# Minibinder design review: Sphingomonas thermostable hemolysin

The target was thermostable hemolysin from Sphingomonas, possibly a single domain of it.

Target sequence: MQAAAVRQLIERRYAIVHGAVPAVEYPHFCVVDPGGRKGPSAALGFRVASTERLFLEDYLDDPIEAVVSSAFGRAIDRRRIVEIGAHASDRSRATIALWARTARHLDGVADVAVAVLTEPLRSMFARLGISILEICDADPSRLPNGAEKWGQYYDQSPRVCAGLIAPARPKLAGFDDGLVGICA

Starting binder sequence: MKEFFEIMFDIYDDLLEYFEENYPPEVVRKFRKLFDRVLDYFFKIYQRNGSFSKEDLYKKLDEEISKLLKSL

Here is the predicted structure of the unmutated complex.
């Protein structure tokens, strides 16, 4: 029921914004719901890298732990890496609240979050003072199904990015105050 | 900082809904870029001064949106 509402939000926003239905599902999700009859206002999915191949590894020549370890200049265990994806939001206020709740939930679960981030999201994080390492372009020609399933998504300059969860958390503190949210 | 983003996000969401309902996607994309530039302009003022003028914000948005609509 909550998962079905989350999927519907993601599919609706991808269709409106990108003209496509996303091909990626995640076993876990975070959602922000302002209450009332509209359902959730923002959602994303996540998975821990230790138990499965990541979607964004299709954009990389090496496993995520090697790429992340190189980017941060120290060994990062795959078990401490989480992929975030399938982000959708009806409202910008819900977007930042969602990321605030997600960071709070994942702190202590993982050290590094990896995601394919569009230019607007990267700009938002930069304005908040959150350090994001940009690893590479998310080249659609590397996907097994090709770029056609994603519509106009690649018009927003998506890049594979990595960030430390713990330092980001205080920069997001308070943005989810007064909103109903859940991570499962 | 939180107050600045809350004001900007509320205005953005209302205007985006209007543009998505009334204009084709290419106009909506131009609006998003326009708003991002206005946000950056006032963000720099807010960072330097700790505040910004909402009156100046609405005036600037009005000017930029008017330019966009005239270019169609």
């Amino acid at each position: 029921m909550q998962a079905a509402a989350v999927r519907q939000l993601i599919e609706r926003r991808y269709a409106i914004v990108h003209g496509a239905v996303p091909a990626v599902e995640y076993p876990h999700f975070c959602v922000v719901d302002p209450g009332g009859r509209k359902g959730p206002s923002a959602a994303l999915g996540f998975r821990v890298a230790s138990t499965e191949r990541l979607f964004l590894e299709d954009y990389l020549d090496d496993p995520i732990e090697a790429v992340v370890s190189s980017a941060f200049g120290r060994a990062i265990d795959r078990r401490r890496i989480v992929e975030i994806g399938a982000h959708a939001s009806d409202r910008s206020r819900a977007t930042i609240a969602l990321w605030a709740r997600t960071a709070r939930h994942l702190d202590g679960v993982a050290d590094v979050a990896v995601a394919v981030l569009t230019e607007p999201l990267r700009s938002m994080f930069a304005r908040l003072g959150i350090s994001i390492l940009e690893i590479c372009d998310a080249d659609p020609s590397r996907l097994p199904n090709g770029a056609e399933k994603w519509g106009q998504y690649y018009d927003q300059s998506p890049r594979v990015c990595a960030g430390l969860i713990a330092p980001a958390r205080p920069k997001l503190a308070g943005f989810d105050d007064g909103l109903v949210g859940i991570c499962a | 900082m939180k107050e600045f983003f809350e004001i900007m996000f509320d205005i953005y969401d209302d205007l985006l809904e209007y543009f998505e309902e009334n204009y084709p996607p290419e106009v909506v994309r131009k609006f998003r870029k326009l708003f991002d530039r206005v946000l950056d302009y006032f963000f720099k003022i807010y960072q330097r001064n700790g505040s910004f003028s909402k009156e100046d914000l609405y005036k600037k948005l009005d000017e930029e949106i008017s330019k966009l609509l005239k270019s169609l």

All structures and outcomes described here were computed, and none was measured in an experiment.

## 1. P25Y

The P25Y variant was predicted to bind better than the starting design and became the current lead. Pro25, in the binder's second helix, had made no lasting contact. Tyr25 packed against target Val17 and Gln152 and hydrogen-bonded to the Val17 backbone. Its long, hydroxyl-tipped ring probably extended the interface enough to outweigh a lost salt bridge between binder Glu6 and target Arg93.

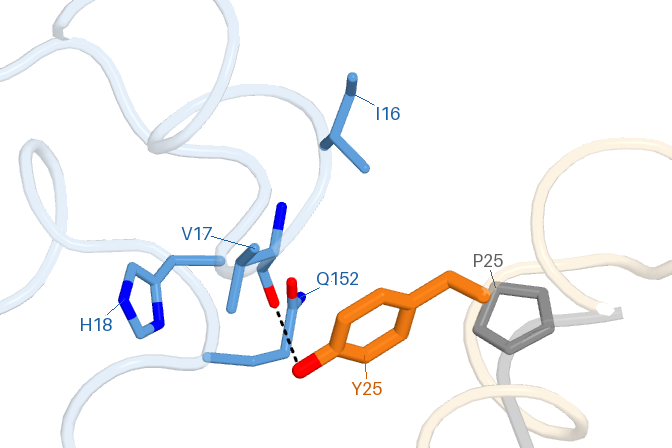
P25Y, with the old side chain in gray, the new one in orange, and target Ile16, Val17, His18 and Gln152 in blue. Each close-up shows one of several predicted models, with close polar atoms joined by dashes; a bond that most other predictions lack is treated as absent in the text.

## 2. D40F

With D40F, the modelled complex seemed far more loosely bound, and the lead stood. Asp40, in the binder's second helix, had formed a salt bridge with target Arg127. The variant could not be placed reliably on the target, plausibly because a bulky, neutral ring could not replace that charge pairing.

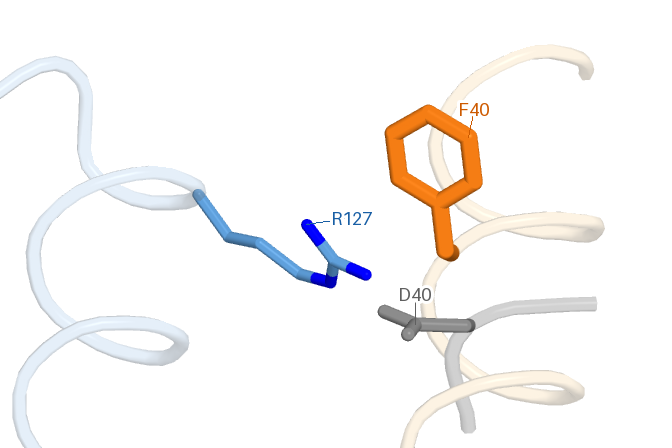
D40F beside target Arg127.

## 3. F9L/D40I

F9L/D40I badly hurt predicted binding and was dropped. Phe9, in the binder's first helix, had rested against target Ser92, Arg93 and Ile96. Leucine offered less surface there, while isoleucine removed the charge facing target Arg127. No dependable binding arrangement emerged, and the separate cost of F9L remained unknown.

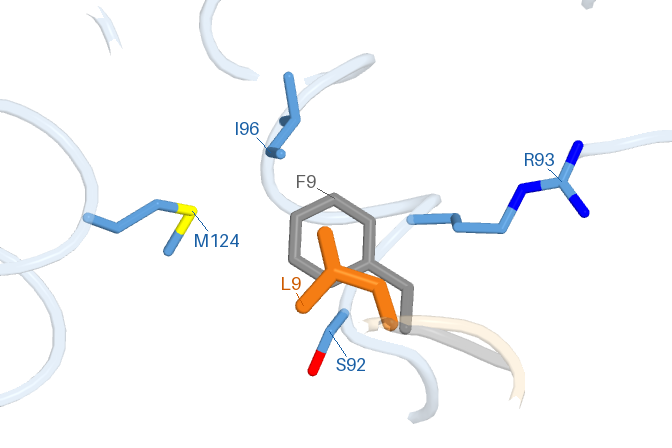
F9L with target Ser92, Arg93, Ile96 and Met124.

## 4. Y12H

The Y12H variant was expected to bind about as well as the current lead and was not kept. Tyr12, in the binder's first helix, had only grazed target Ser92, whereas the smaller histidine hydrogen-bonded to it. Binder Asp13 gained a hydrogen bond to the target's Arg93 backbone but lost one to Ser92, along with a salt bridge to Arg91. Binder Lys2 also lost its bond to the target's Gly174 backbone. Gains and losses apparently cancelled.

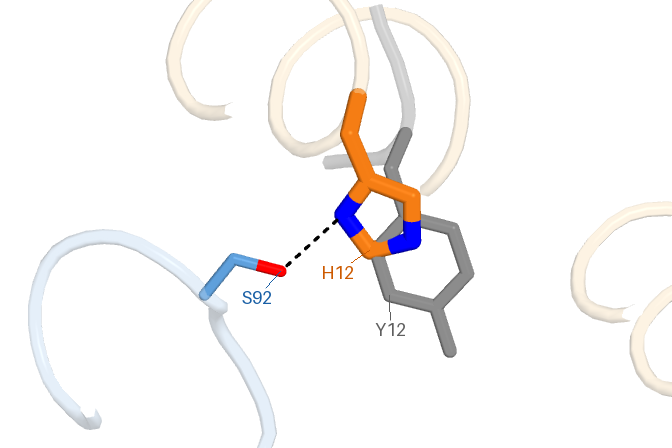
Y12H beside target Ser92.

## 5. D13R

With D13R, the predicted complex seemed much weaker, so the lead was unchanged. Asp13, in the binder's first helix, had packed against target Arg91 and Ser92, pairing with the charge of Arg91 and hydrogen-bonding to the Ser92 side chain and backbone. The variant had no trustworthy docked structure. Arginine probably removed those hydrogen-bond acceptors while pushing a positive charge toward target Arg91 and Arg93.

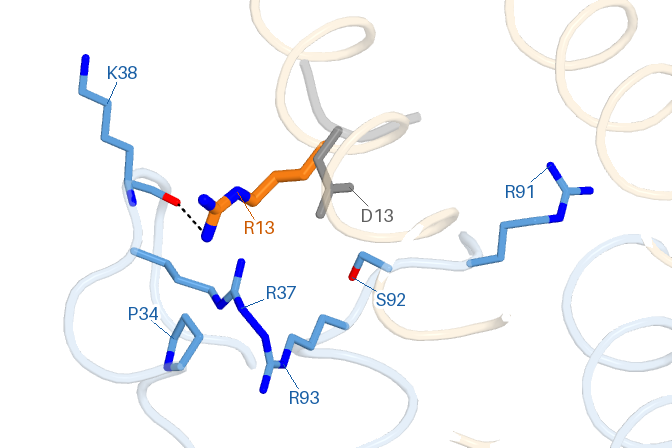
D13R with target Pro34, Arg37, Lys38, Arg91, Ser92 and Arg93.

## 6. K2L/F5Q/F9T

K2L/F5Q/F9T sharply reduced predicted binding and was set aside. In the binder's first helix, Lys2 had lain against target Gly174 and Phe175, Phe5 against Arg127, Leu128 and Phe175, and Phe9 against Ser92, Arg93 and Ile96. The variant's position on the target was uncertain. Trading both rings for polar side chains likely stripped away hydrophobic packing, though no single replacement could be blamed.

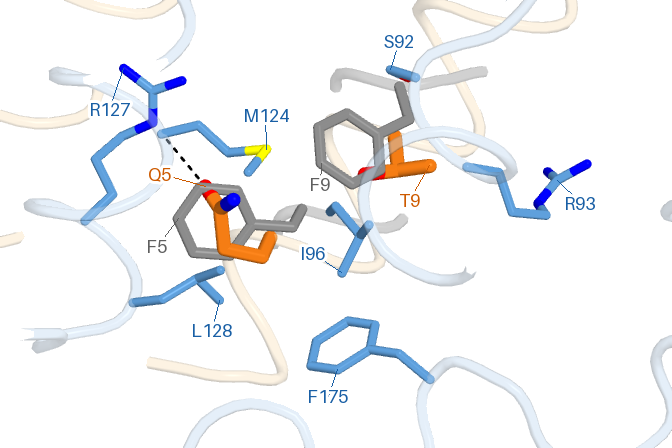
F5Q and F9T with target Ser92, Arg93, Ile96, Met124, Arg127, Leu128 and Phe175.

## 7. E6D

The E6D variant was predicted to bind about the same and was not adopted. Glu6, in the binder's first helix, had packed against target Arg93; the shorter aspartate kept that contact and added a salt bridge. The benefit may have been offset elsewhere, as binder Lys2 lost its hydrogen bond to target Gly174 and binder Glu20 left target Ile16.

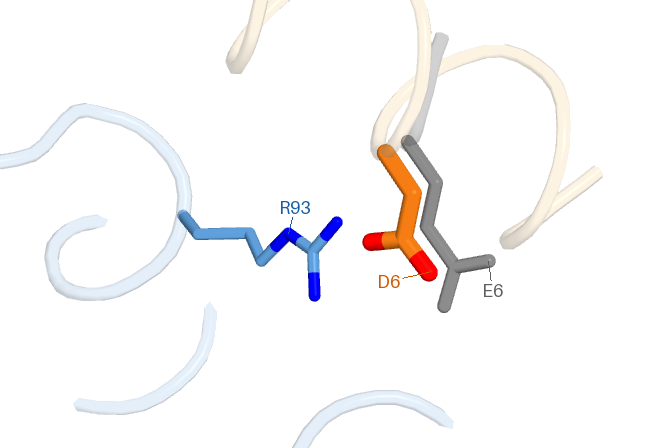
E6D beside target Arg93.

## 8. L16A

With L16A, the modelled complex seemed just as tightly bound, and the lead stayed. Leu16, in the binder's first helix, had merely brushed target Arg13, and alanine made no lasting contact, suggesting that the larger side chain contributed little. Binder Glu6 regained its salt bridge with target Arg93, while binder Arg32 came near the like-charged target Arg13.

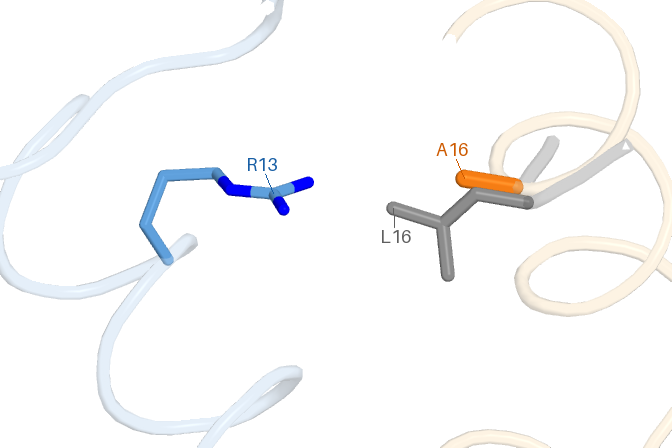
L16A near target Arg13.

## 9. Y25L/D40G

Y25L/D40G hurt predicted binding and was discarded. Binder Leu25 packed against target Val17, His18 and Gln152 but lacked tyrosine's hydrogen bond, and binder Gly40 scarcely reached target Arg127. Binder Asp13 also lost its salt bridge to target Arg91, and Arg32 approached target Arg13. A new hydrogen bond from binder Arg29 to target Gln152 evidently did not compensate. Either replacement could have driven the decline.

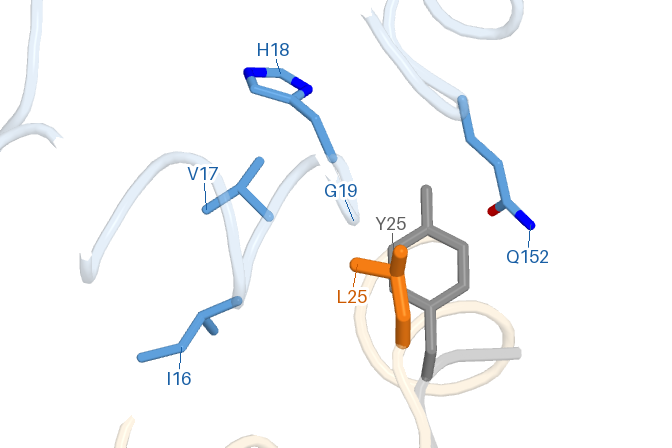
Y25L with target Ile16, Val17, His18, Gly19 and Gln152.

## 10. E6D/Y12H/D36E

The E6D/Y12H/D36E variant was predicted to bind better and became the current lead. Binder Asp6 formed a salt bridge and a backbone hydrogen bond with target Arg93, and His12 bonded to target Ser92. In the binder's second helix, Asp36 had paired with target Arg127 while sitting near the negative Glu119. The longer Glu36 kept the salt bridge without that unfavorable neighbor.

Binder Phe9 also reached target Phe175, Leu16 packed against Arg91, and Asp13 bonded to the Arg93 backbone, though its Arg91 salt bridge was among the contacts lost. E6D and Y12H had each been neutral alone, so the gain could have come from D36E or from the combination.

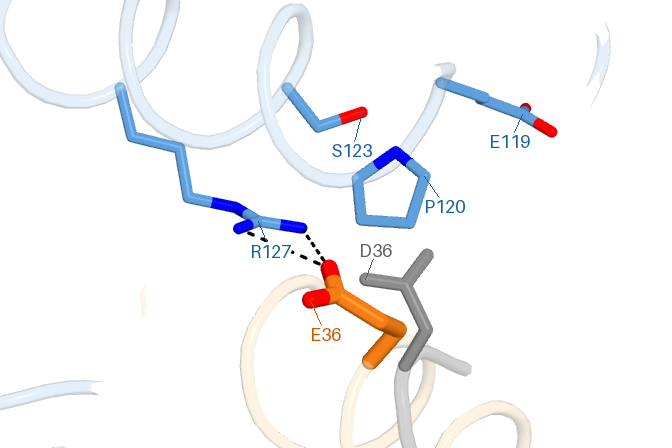
D36E with target Glu119, Pro120, Ser123 and Arg127.

## 11. H12F

With H12F, the computed complex seemed more loosely bound, so His12 stayed. Phenylalanine could not hydrogen-bond to target Ser92 and hardly touched it. Binder Asp6 and Asp13 lost backbone-mediated bonds to target Arg93, and Phe9 left target Phe175. Histidine may have helped seat the first helix in this lead, although it had offered no advantage over tyrosine in step 4.

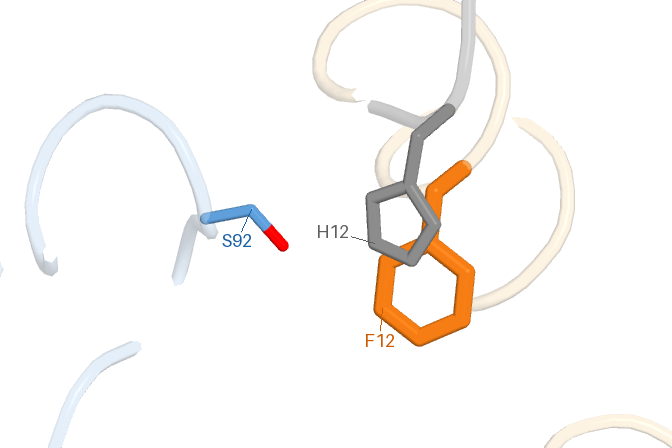
H12F beside target Ser92.

## 12. L16A/V28L

L16A/V28L greatly helped predicted binding, and both replacements entered the current lead. Binder Ala16 still packed against target Arg91. In the binder's second helix, Val28 had made no lasting contact, but the longer leucine reached target Asp90. Binder Tyr25 gained a hydrogen bond to Asp90, and binder Arg32 exchanged its unfavorable proximity to target Arg13 for packing and a salt bridge with Asp90.

This cluster of contacts probably explained the gain. L16A alone had been neutral in an earlier lead, hinting at V28L or the pairing, but V28L was never tested separately.

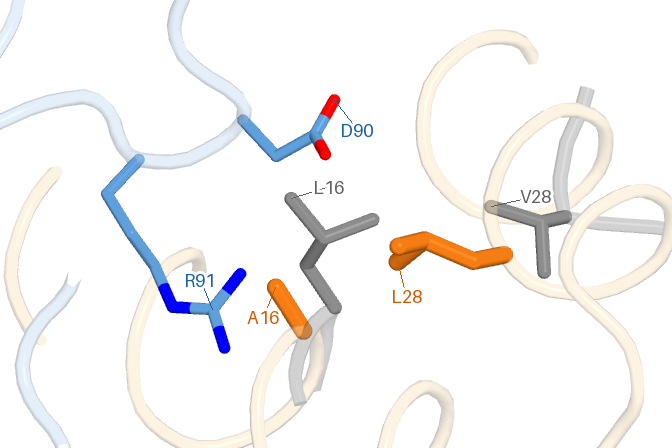
L16A and V28L with target Asp90 and Arg91.

## 13. H12L/Y25N/R32Q

The H12L/Y25N/R32Q variant was predicted to bind far worse and was rejected. Binder Leu12 lost the hydrogen bond to target Ser92. Binder Tyr25 had covered target Ile16, Val17 and Asp90, but the shorter asparagine reached only Ile16. Neutral Gln32 gave up the Asp90 salt bridge. These losses together likely outweighed new contacts from binder Asp13 to target Ser92 and from binder Glu17 to target Arg91.

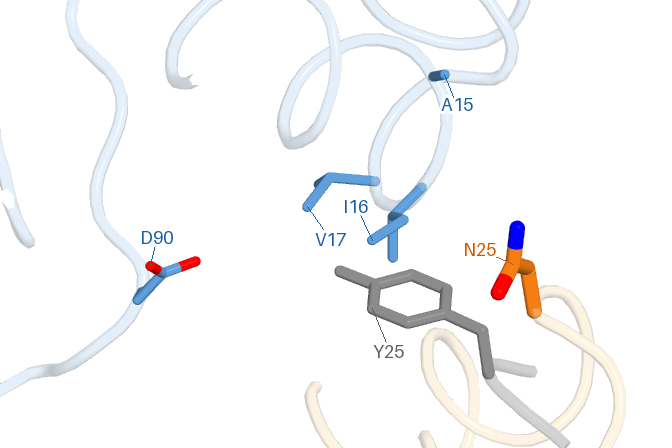
Y25N with target Ala15, Ile16, Val17 and Asp90.

## 14. E63K

With E63K, the modelled complex seemed more tightly bound, and it became the current lead. Position 63, in the binder's third helix, made no steady contact with either side chain. The only new feature was an unfavorable approach of binder Glu20 to target Asp90, so the contacts did not explain the improvement.

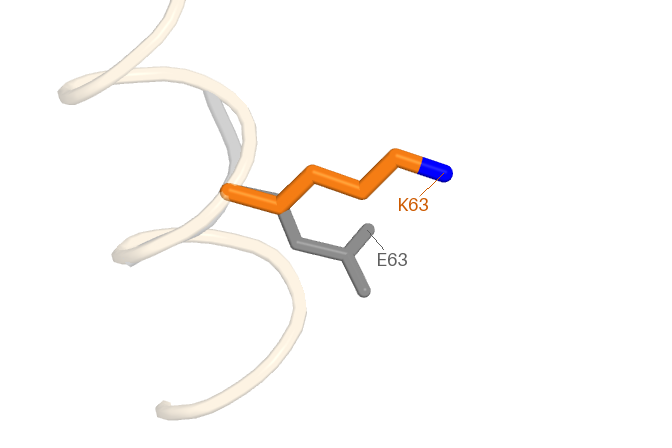
E63K, with no target residue close enough to be drawn.

## 15. K2E

K2E severely hurt predicted binding and was not kept. Like lysine, the glutamate at the start of the binder's first helix packed against target Gly174 and Phe175. Only the distant hydrogen bond from binder Arg29 to target Gln152 disappeared. The charge reversal may have mattered, but the contacts did not account for so large a drop.

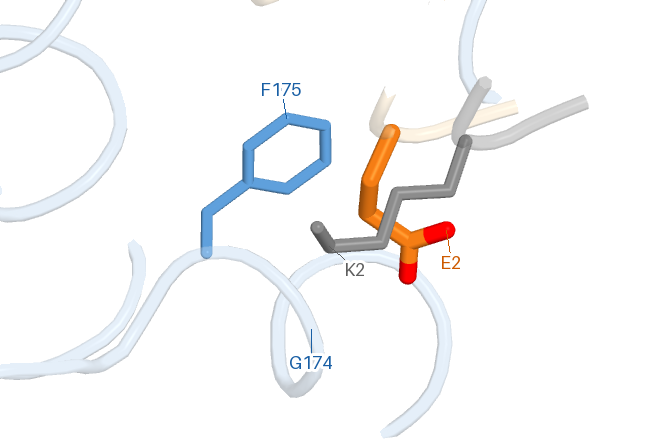
K2E with target Gly174 and Phe175.

## The final design and what the target favored

The best design was the lead from step 14, carrying E6D/Y12H/L16A/P25Y/V28L/D36E/E63K. It had a confidently modelled interface and was predicted to bind far better than the starting design.

Final binder sequence: MKEFFDIMFDIHDDLAEYFEENYPYEVLRKFRKLFERVLDYFFKIYQRNGSFSKEDLYKKLDKEISKLLKSL

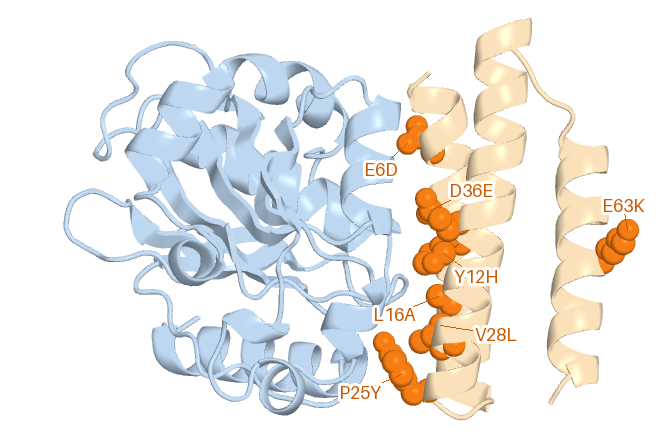
The final complex, with the target in pale blue, the binder in pale orange and the side chains that differ from the start as orange spheres.

The predictions favored acidic binder residues facing the target's arginines: Asp6, Asp10 and Asp13 around Arg93, Glu20 by Arg13 and Arg91, and Glu36 and Asp40 at Arg127. Single replacements supported this most directly at positions 13 and 40. Nonpolar packing came from binder Phe5 and Phe9 around target Ile96, Leu128 and Phe175, and from binder Leu39 and Phe43 along target Arg127, though none was tested alone.

Around target Asp90, the predictions favored a hydrogen-bonding aromatic at binder position 25, leucine at 28 and a positive charge at 32, with a small residue at 16 nearby. They also favored binder His12 facing target Ser92 in the later leads and, for unclear reasons, lysine at binder positions 2 and 63. They argued against reversing the binder's charge at 2 or 13, removing the acid at 40, or putting a purely nonpolar residue at 12. Variants that shrank Phe5, Phe9 or Tyr25 also fared worse, though always alongside other replacements.